# An antibody Fv against a Bacillota addiction module antitoxin

This site on the addiction module antitoxin from Bacillota posed a problem of mixed chemistry. Acidic and basic side chains lay close together on its strands, while the neighbouring helices set lysines beside hydrophobic residues. A charged group reaching for one partner could easily end up beside a charge of its own sign.

Target sequence, possibly one domain of the protein: MKMKYRIEYEKSCVKYLKKLDKNTQIRIINAINQLPFGDIKRLQGSTEDYRLRVGQYRVIFSRYEEELLVKIIQISPRGQIYK

Starting Fv: VH: EVQLVESGGGLVQPGGSLRLSCAASGFSFRIRFMNWVRQAPGKGLEWVGEIKTKRHSYTTHYAESVKGRFTISRDDSKNSLYLQMNSLKTEDTAVYYCARAQEYRLGNPPPKNSLVPWGQGTTVTVSS VL: DIVMTQTPLSLSVTPGQPASISCKSSQSLEEVFGLTGLNWVLQKPGQSPQRLIYEASKRDSGVPDRFSGSGSGTDFTLKISRVEAEDVGVYYCMQDEDLYTFGQGTKLEIK

The predicted pose of the binder on its target:
């Protein structure tokens, strides 16, 4: 990403962040603000969706190139808890 | 530049149906959640419902007062939002607005792409 | 549902004087890094509603600096430092933390 992108959060991500302790909130938000730097992988089968790892957390975001927009879609604990 | 234009309002009898449309321009419609809000004559604003994006499987939510009677849909290829209203009641008489969902940004300054919450409205009158 | 309660419901102000409108939510609207799900919307006579304040205290584009929002938790305030004739209309607070709900509205008139 050579051009500066706006970063927007879906409401569910804001609600999730509100539940976390302040140090964890700051750590996740700072990692997001440093995109495209960090532990990033594109999600399989997607042209717009990516995963950023921040410690034990996973951040799913969409990159919309024409809109110069990164949208934070999901923040969750890392792992295979959901199966 | 952002424009939302509602249409399809009119006079209808109780128990009738009507379909409202909202034409959107000046922003990327497909990536934004959309809402319907209404205002009865001489009354305050009431949220009607929301529809999410394709990524969220177009999930919808409704105010209790319209649940089961109203259906929100969208066509991203036409930049259009719809409200199907069935089993209309006199208390559904209102001006109906479509609105783009508020965006969440962390930090300052205010976003240049501020939400344009409202079109001009379309009037629905439910009367015998 | 989060219920929003405004006071007063009607306000008559001499031009040039300040005005203050209170909004109270039935549940706390918590702040995270400047994000508070509390908005102020103005509907001028004969017009569609337009947002004035978002995230409790941030002015929307083009809103004069005589408008200011403040508050946290369950108690929020909109202030107009010097009311002008163009400020006439109905002011609504709106929460967007859990879906959307509006206050009853406060009608501002010039006396």
């Amino acid at each position: 990403m050579k051009m500066k992108y706006r970063i927007e959060y879906e409401k569910s991500c804001v609600k999730y962040l509100k539940k976390l302790d302040k140090n964890t909130q700051i750590r996740i938000i700072n990692a997001i603000n440093q995109l495209p730097f960090g532990d990033i992988k594109r999600l399989q089968g997607s042209t717009e969706d990516y995963r950023l790892r921040v410690g034990q957390y996973r951040v799913i975001f969409s990159r919309y190139e024409e809109e110069l927009l990164v949208k934070i879609i999901q923040i969750s604990p890392r792992g295979q808890i959901y199966k | 530049e952002v424009q939302l234009v509602e249409s399809g309002g009119g006079l209808v009898q109780p128990g009738g149906s009507l379909r409202l449309s909202c034409a959107a321009s000046g922003f990327s419609f497909r990536i934004r959640f959309m809402n319907w809000v209404r205002q009865a004559p001489g009354k305050g604003l009431e949220w009607v419902g929301e529809i999410k994006t394709k990524r969220h499987s177009y999930t919808t939510h409704y105010a209790e007062s319209v649940k089961g009677r109203f259906t929100i849909s969208r066509d991203d290829s036409k930049n259009s939002l719809y409200l199907q209203m069935n089993s209309l009641k006199t208390e559904d008489t209102a001006v109906y607005y479509c609105a783009r969902a508020q965006e969440y940004r962390l930090g300052n300054p205010p976003p240049k792409n501020s939400l344009v919450p409202w079109g001009q409205g379309t009037t629905v009158t439910v009367s015998s | 549902d989060i219920v929003m309660t405004q006071t007063p419901l009607s306000l008559s102000v001499t031009p040039g004087q300040p005005a203050s409108i209170s909004c109270k939510s039935s549940q706390s609207l918590e702040e995270v890094f400047g994000l508070t799900g509390l908005n102020w919307v103005l509907q001028k006579p004969g017009q569609s509603p337009q947002r004035l304040i978002y995230e409790a205290s941030k002015r929307d584009s083009g809103v004069p600096d005589r408008f200011s929002g403040s508050g946290s938790g369950t108690d929020f305030t909109l202030k107009i430092s010097r009311v002008e004739a163009e400020d006439v209309g109905v002011y609504y607070c709106m929460q967007d933390e859990d879906l959307y709900t509006f206050g009853q509205g406060t009608k501002l008139e010039i006396k």

Every effect on binding described here comes from a calculation on a modelled interface, and neither structures nor outcomes were measured. Binder residues carry H: or L: for the heavy or light chain, and target residues have no prefix. Numbering is sequential along each chain and follows no antibody scheme. Each step was made on the baseline, the best design up to that point, and its mutations were kept only if it came out ahead.

## The heavy-chain rim and the lysine-rich helix

Step 1 made H:R55->P in CDR-H2, where the arginine had formed a salt bridge with D49 and rested against I73. The mutation was predicted to stabilize the complex and entered the baseline. Proline only grazed D49, S62, Y64 and I73, but contacts shifted elsewhere: H:E103 paired with K71, and H:L106 exchanged I29 for V14. A compact, rigid residue may have let the Fv settle differently.

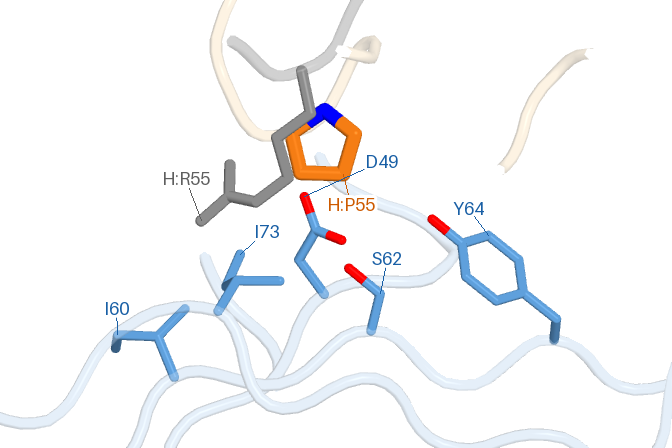
H:R55->P is shown near D49, S62, Y64 and I73, with the old side chain gray, the new one orange and target residues blue. Only one of the repeated predictions is pictured each time, with dashes for its possible hydrogen bonds; some don't hold up in repeat predictions, and the text doesn't count them.

Step 2 introduced L:E97->Y in CDR-L3, at a residue whose backbone hydrogen-bonded to K15. It came out far behind in the prediction. The variant could not be placed reliably on the target, so there were no contacts to explain the loss.

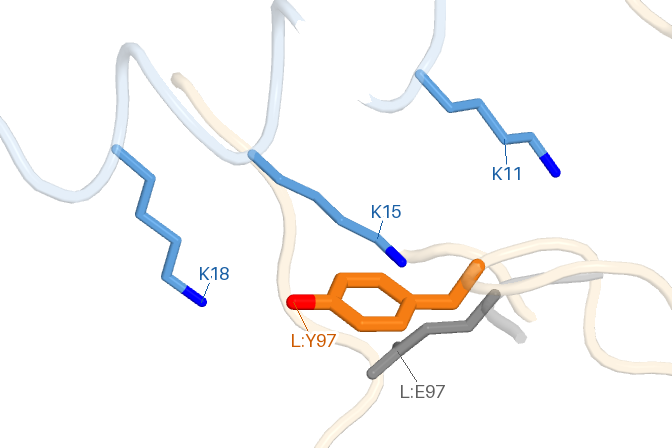
L:E97->Y is shown with K11, K15 and K18.

## CDR-H1 and the target's glutamates

In step 3, H:R32->Y replaced a CDR-H1 arginine that paired with E8 while lying close to the like charges of R6 and K71. The predicted destabilization was large, and no dependable binding geometry emerged. The bridge to E8 was probably worth more than any relief from repulsion.

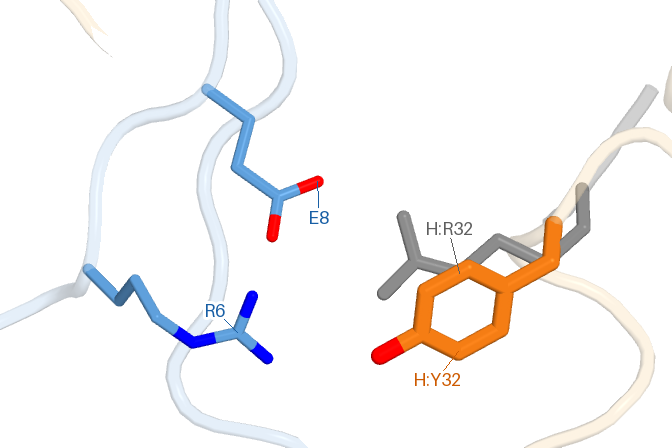
H:R32->Y appears beside R6 and E8.

Step 4, H:F33->Y/H:H56->Y, changed two residues lying against E10, one from CDR-H1 and one from CDR-H2. The histidine also hydrogen-bonded to that glutamate. The pair fell far behind the baseline in the prediction. With no trustworthy model of the complex, this step alone could not assign the loss to either tyrosine.

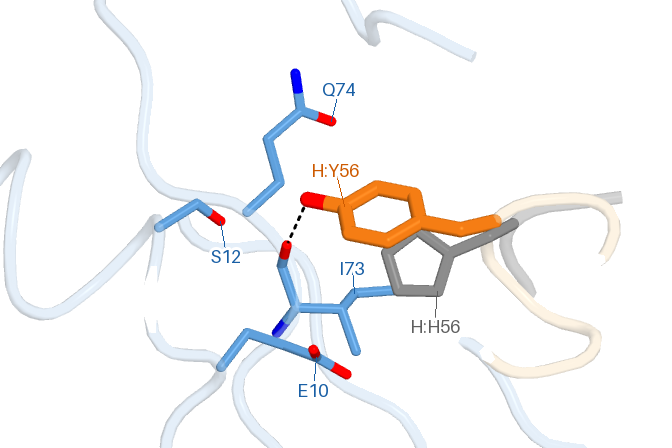
The H:H56->Y mutation is drawn with E10, S12, I73 and Q74.

Step 5 made H:S28->Y in CDR-H1, where serine both touched E67 and hydrogen-bonded to it. This was predicted to destabilize the complex severely. Tyrosine still leaned on E67 but lacked the hydrogen bond, and the bridge from H:E103 to K71 disappeared. Its hydroxyl presumably sat too far from the backbone to stand in for serine's.

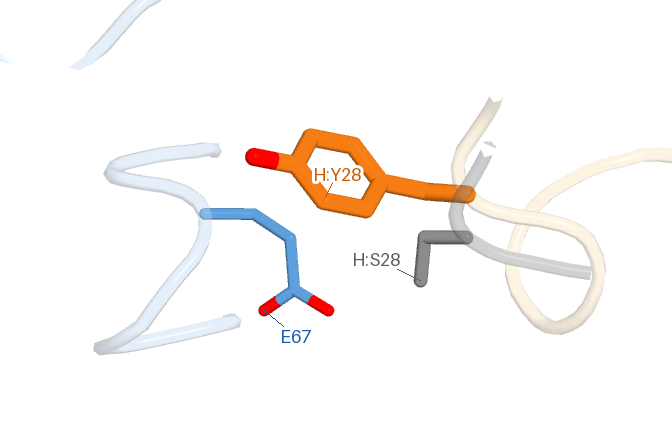
H:S28->Y is shown next to E67.

## The light chain along V14 and K15

Step 6 combined L:E31->M/L:E97->Y, replacing glutamates in CDR-L1 and CDR-L3 whose backbones hydrogen-bonded to K18 and K15, respectively. The combination came out ahead in the prediction, and both mutations were carried forward. Methionine lay against V14 and K15, while tyrosine kept the backbone bond and added side-chain contact with K15. L:V32 gained a main-chain hydrogen bond with V14, and H:R105 a salt bridge with E8.

Valine and the hydrocarbon stem of lysine offer a nonpolar surface, which plausibly suited the new side chains. Since L:E97->Y alone had fared badly, the gain seemed to need the methionine, although that mutation was never tested by itself.

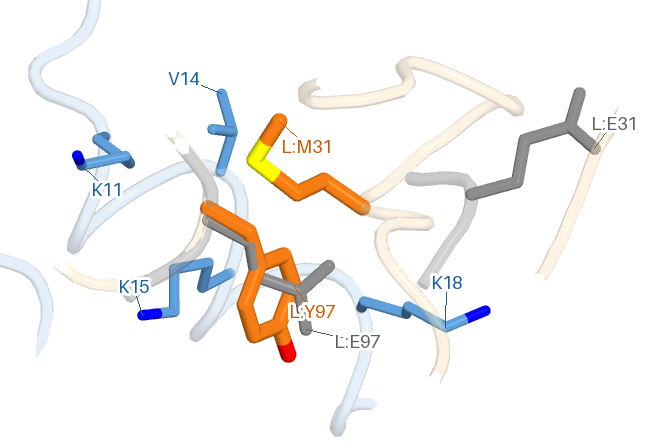
L:E31->M/L:E97->Y is shown with K11, V14, K15 and K18, with the old binder superimposed on the new pose.

## Around E8, Y9 and E10

Step 7 made H:F33->N, removing a phenyl ring that had rested against E10. Asparagine was predicted to stabilize the complex and joined the baseline. It hydrogen-bonded to E10, while H:H56 gave up its own bond to that residue and, along with H:P55, settled against I73. A small amide was likely a better neighbour for the carboxylate than a nonpolar ring.

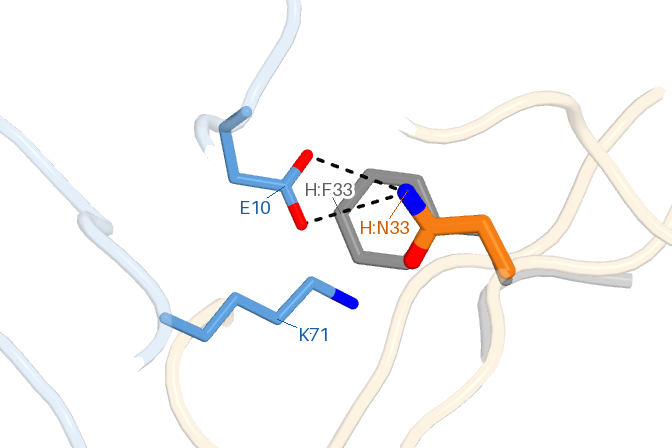
H:F33->N is drawn with E10 and K71.

Step 8 applied H:R32->Y to this new baseline, in which the arginine still bridged to E8 and sat near R6. The prediction put the variant far behind. This time there was a model to inspect, and its tyrosine scarcely reached R6, E8 or K71. That supported the idea that the position needed a positive charge directed at E8.

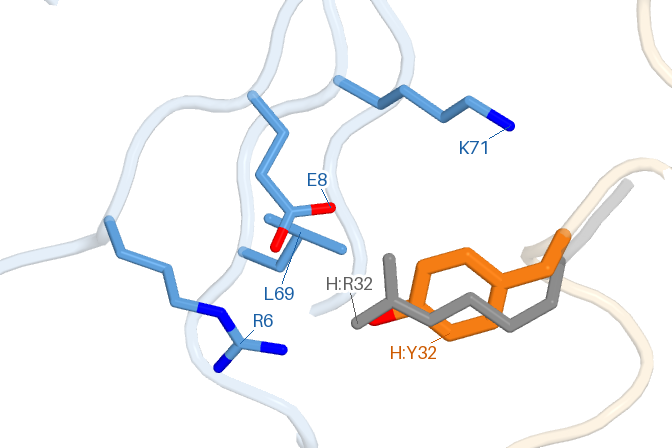
H:R32->Y appears among R6, E8, L69 and K71.

In step 9, H:N33->W/L:L99->G changed the asparagine bonded to E10 and a CDR-L3 leucine that only brushed K11. Together they were predicted to destabilize the complex. Tryptophan touched E10 without a hydrogen bond, H:H56 left I73, and glycine remained marginal to K11. This resembled a reversal of step 7, though added flexibility from glycine could also have contributed.

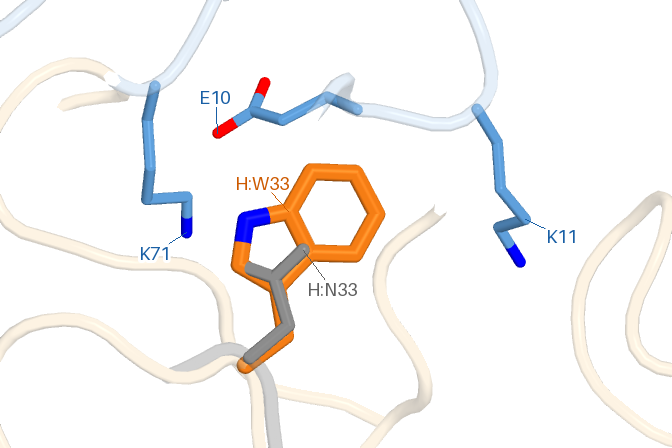
The H:N33->W mutation is shown with E10, K11 and K71.

Step 10 made H:Y104->E in CDR-H3. The tyrosine had lain across K11 and V14, with its main chain hydrogen-bonded to that of Y9. A large destabilization was predicted. Glutamate kept the main-chain bond and the packing, and even formed a salt bridge with K11. However, H:L106 lost I29, L:V32 lost its bond with V14, and L:E30 lost a bridge to K18. Stripping water from a carboxylate beside V14 may have cost more than the new ion pairing returned.

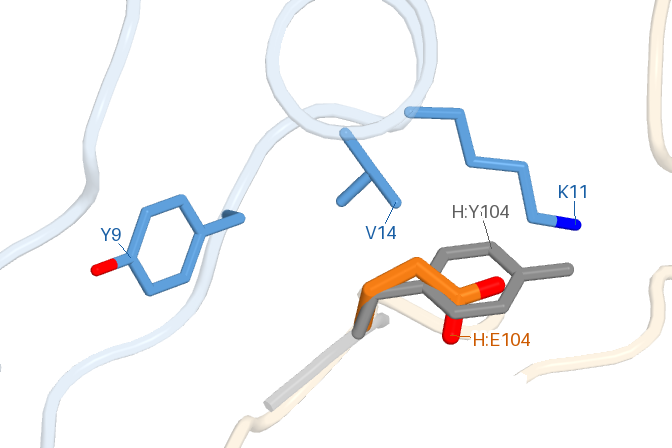
H:Y104->E is drawn against Y9, K11 and V14.

Step 11, H:Y104->V/L:Y97->F, altered the same tyrosine together with the one lying on K15. This variant came out behind in the prediction. Valine held the bond to Y9 and touched Y9 and V14, but no longer covered K11, whereas phenylalanine preserved both contacts with K15. The shorter reach of valine was a plausible cause, but the two mutations were not separated.

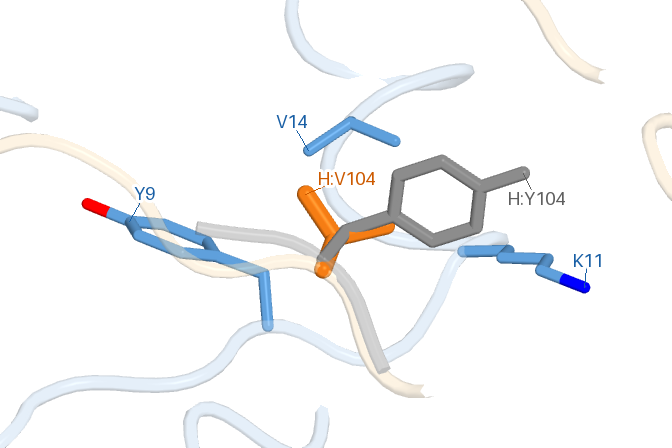
The H:Y104->V mutation appears with Y9, K11 and V14.

## CDR-H2 beside I73

Step 12 introduced H:P55->Y where proline sat against I73. The mutation was predicted to destabilize the complex. Tyrosine reached both I60 and I73, but H:N33 lost its bond to E10, H:H56 came off I73, and H:I31 came off E67. The larger ring appeared to gain its contact at the expense of its neighbours.

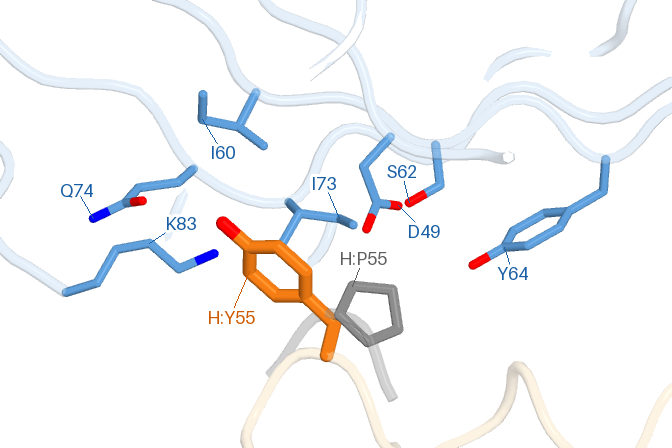
H:P55->Y is shown with surrounding residues including D49, I60, Y64 and I73.

Step 13 made H:S57->D at a CDR-H2 position with no consistent target contact. The prediction was essentially unchanged, so serine stayed. Aspartate came only fleetingly near K83, probably too peripheral for its charge to matter.

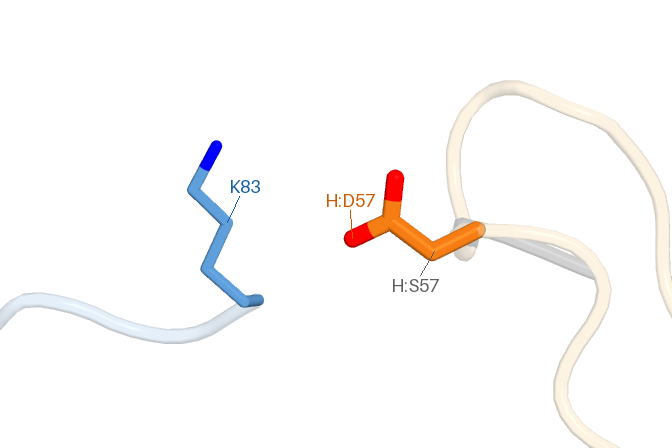
H:S57->D is drawn with K83.

## The stretch from E10 to K18

In step 14, L:M31->W replaced the methionine lying on V14 and K15. Tryptophan came out far behind in the prediction. It touched K11 as well as V14 and K15, yet V14 lost both its main-chain bond with L:V32 and its contact with H:L106, and the bridge from L:E30 to K18 broke. The rigid indole probably could not adapt to the helix as a flexible methionine could.

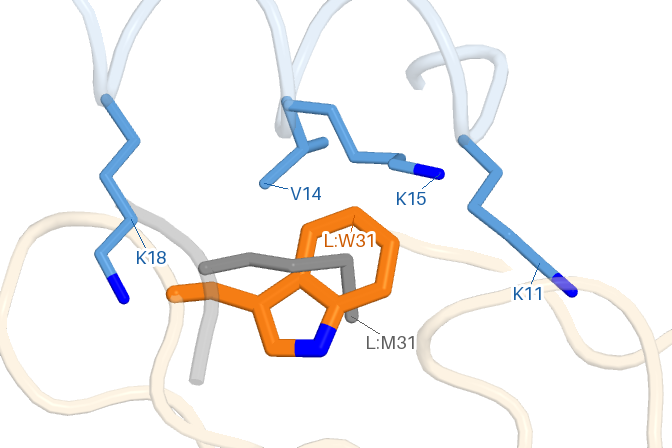
L:M31->W appears alongside K11, V14, K15 and K18.

Step 15, H:N33->Y/L:D96->F, changed the hydrogen-bond partner of E10 and a CDR-L3 aspartate whose backbone bonded to K11. The pair was predicted to destabilize the complex strongly. Tyrosine still hydrogen-bonded to E10, but phenylalanine hardly met K11, and H:P55 slipped off I73. Either extra bulk near E10 or the lost bond to K11 could have been responsible.

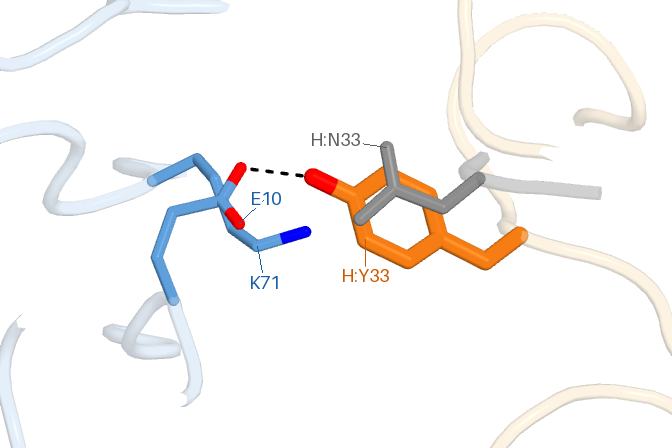
The H:N33->Y mutation is shown beside E10 and K71.

## The strand surface around D49 and I73

Step 16 combined H:P55->L/L:Y100->W, at the proline on I73 and a CDR-L3 tyrosine that skimmed K11. The prediction placed it behind the baseline. Leucine kept the contact with I73, and tryptophan found no lasting partner. As in step 12, H:N33 lost its bond to E10 and H:H56 left I73, which suggested crowding by leucine without excluding an effect of tryptophan.

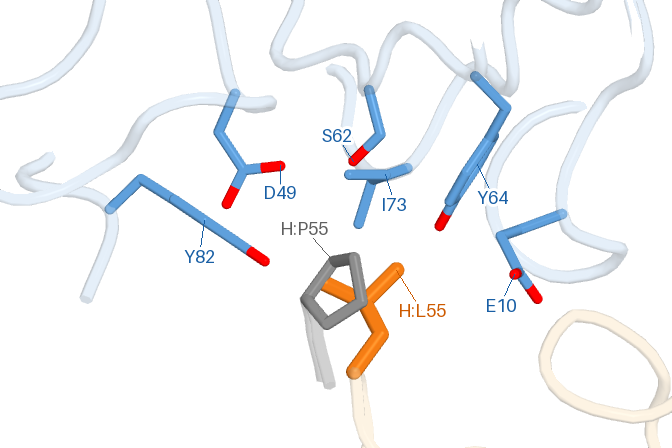
The H:P55->L mutation is drawn with residues including E10, D49, Y64 and I73.

Step 17 exchanged that same proline on its own, with H:P55->H. Histidine was predicted to destabilize the complex. It touched I73 and added a hydrogen bond to D49, but H:H56 lost I73 and H:L106 lost V14. Arginine had also reached D49 and ranked below proline, so the shape of this loop seemed to matter more than that polar contact.

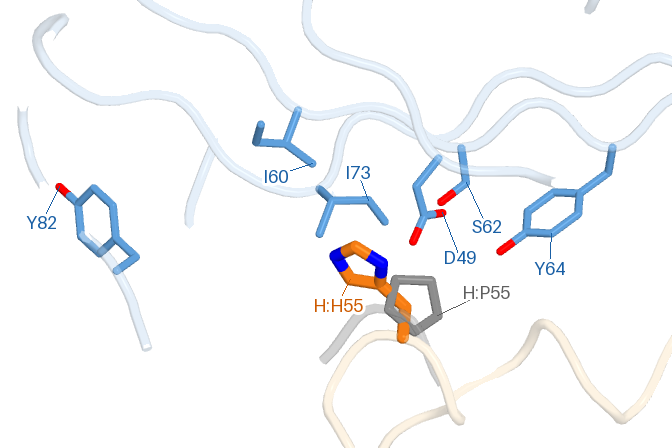
H:P55->H is shown near D49, I60, S62, Y64 and I73.

Step 18 made H:H56->Y, where histidine lay against E10 and I73. The variant came out about level in the prediction, and histidine was retained. Tyrosine kept both contacts and added a hydrogen bond to the backbone of I73, with no evident benefit. This tolerance cast suspicion on H:F33->Y in step 4, although the baseline had changed in between.

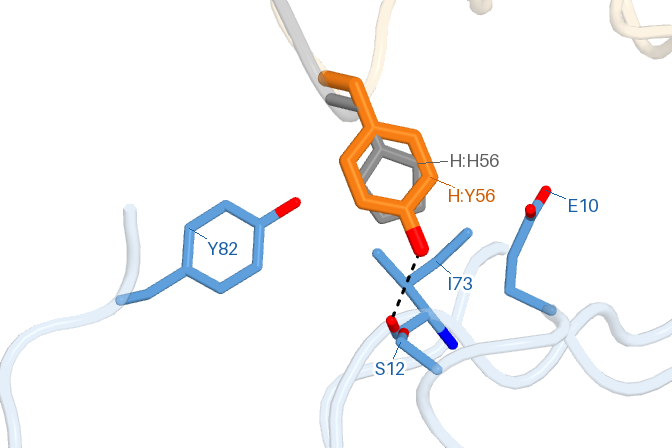
H:H56->Y appears with E10, S12, I73 and Y82.

## The interface as a whole

The best design was the baseline established in step 7, carrying H:F33->N/H:R55->P/L:E31->M/L:E97->Y. It came out far ahead of the starting Fv in the prediction, and its interface was modelled with confidence.

Final Fv: VH: EVQLVESGGGLVQPGGSLRLSCAASGFSFRIRNMNWVRQAPGKGLEWVGEIKTKPHSYTTHYAESVKGRFTISRDDSKNSLYLQMNSLKTEDTAVYYCARAQEYRLGNPPPKNSLVPWGQGTTVTVSS VL: DIVMTQTPLSLSVTPGQPASISCKSSQSLEMVFGLTGLNWVLQKPGQSPQRLIYEASKRDSGVPDRFSGSGSGTDFTLKISRVEAEDVGVYYCMQDYDLYTFGQGTKLEIK

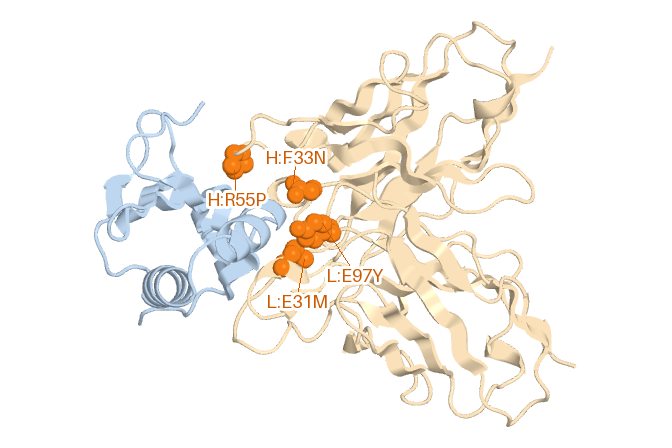
The whole final complex is shown with the target pale blue, the binder pale orange and the side chains that differ from the start as orange spheres.

On the strands and adjoining loops, the predictions favored well-fitted polar partners for the target's glutamates: serine at H:28 for E67, arginine at H:32 for E8 despite nearby R6, and asparagine at H:33 for E10. Beside I73 they preferred a compact proline at H:55 and accepted either histidine or tyrosine at H:56. H:R30 paired with E48 and H:I31 lay on Y64, though neither was varied.

Along the helix, they favored uncharged side chains covering V14 and the neighbouring lysines: tyrosine at H:104, and a flexible methionine at L:31 together with tyrosine at L:97. Binder backbone groups supplied hydrogen bonds to Y9, K11, V14 and K15, while H:L106 and L:F33 extended the nonpolar contact to I29.

The predictions disfavored a carboxylate at H:104 and the bulky rings tried at H:28, H:32, H:55 and L:31, and probably those at H:33 as well. Several losing mutations added a contact of their own while others vanished across the interface, so the preferred side chain was generally one that suited its patch of the target and let its neighbours stay engaged.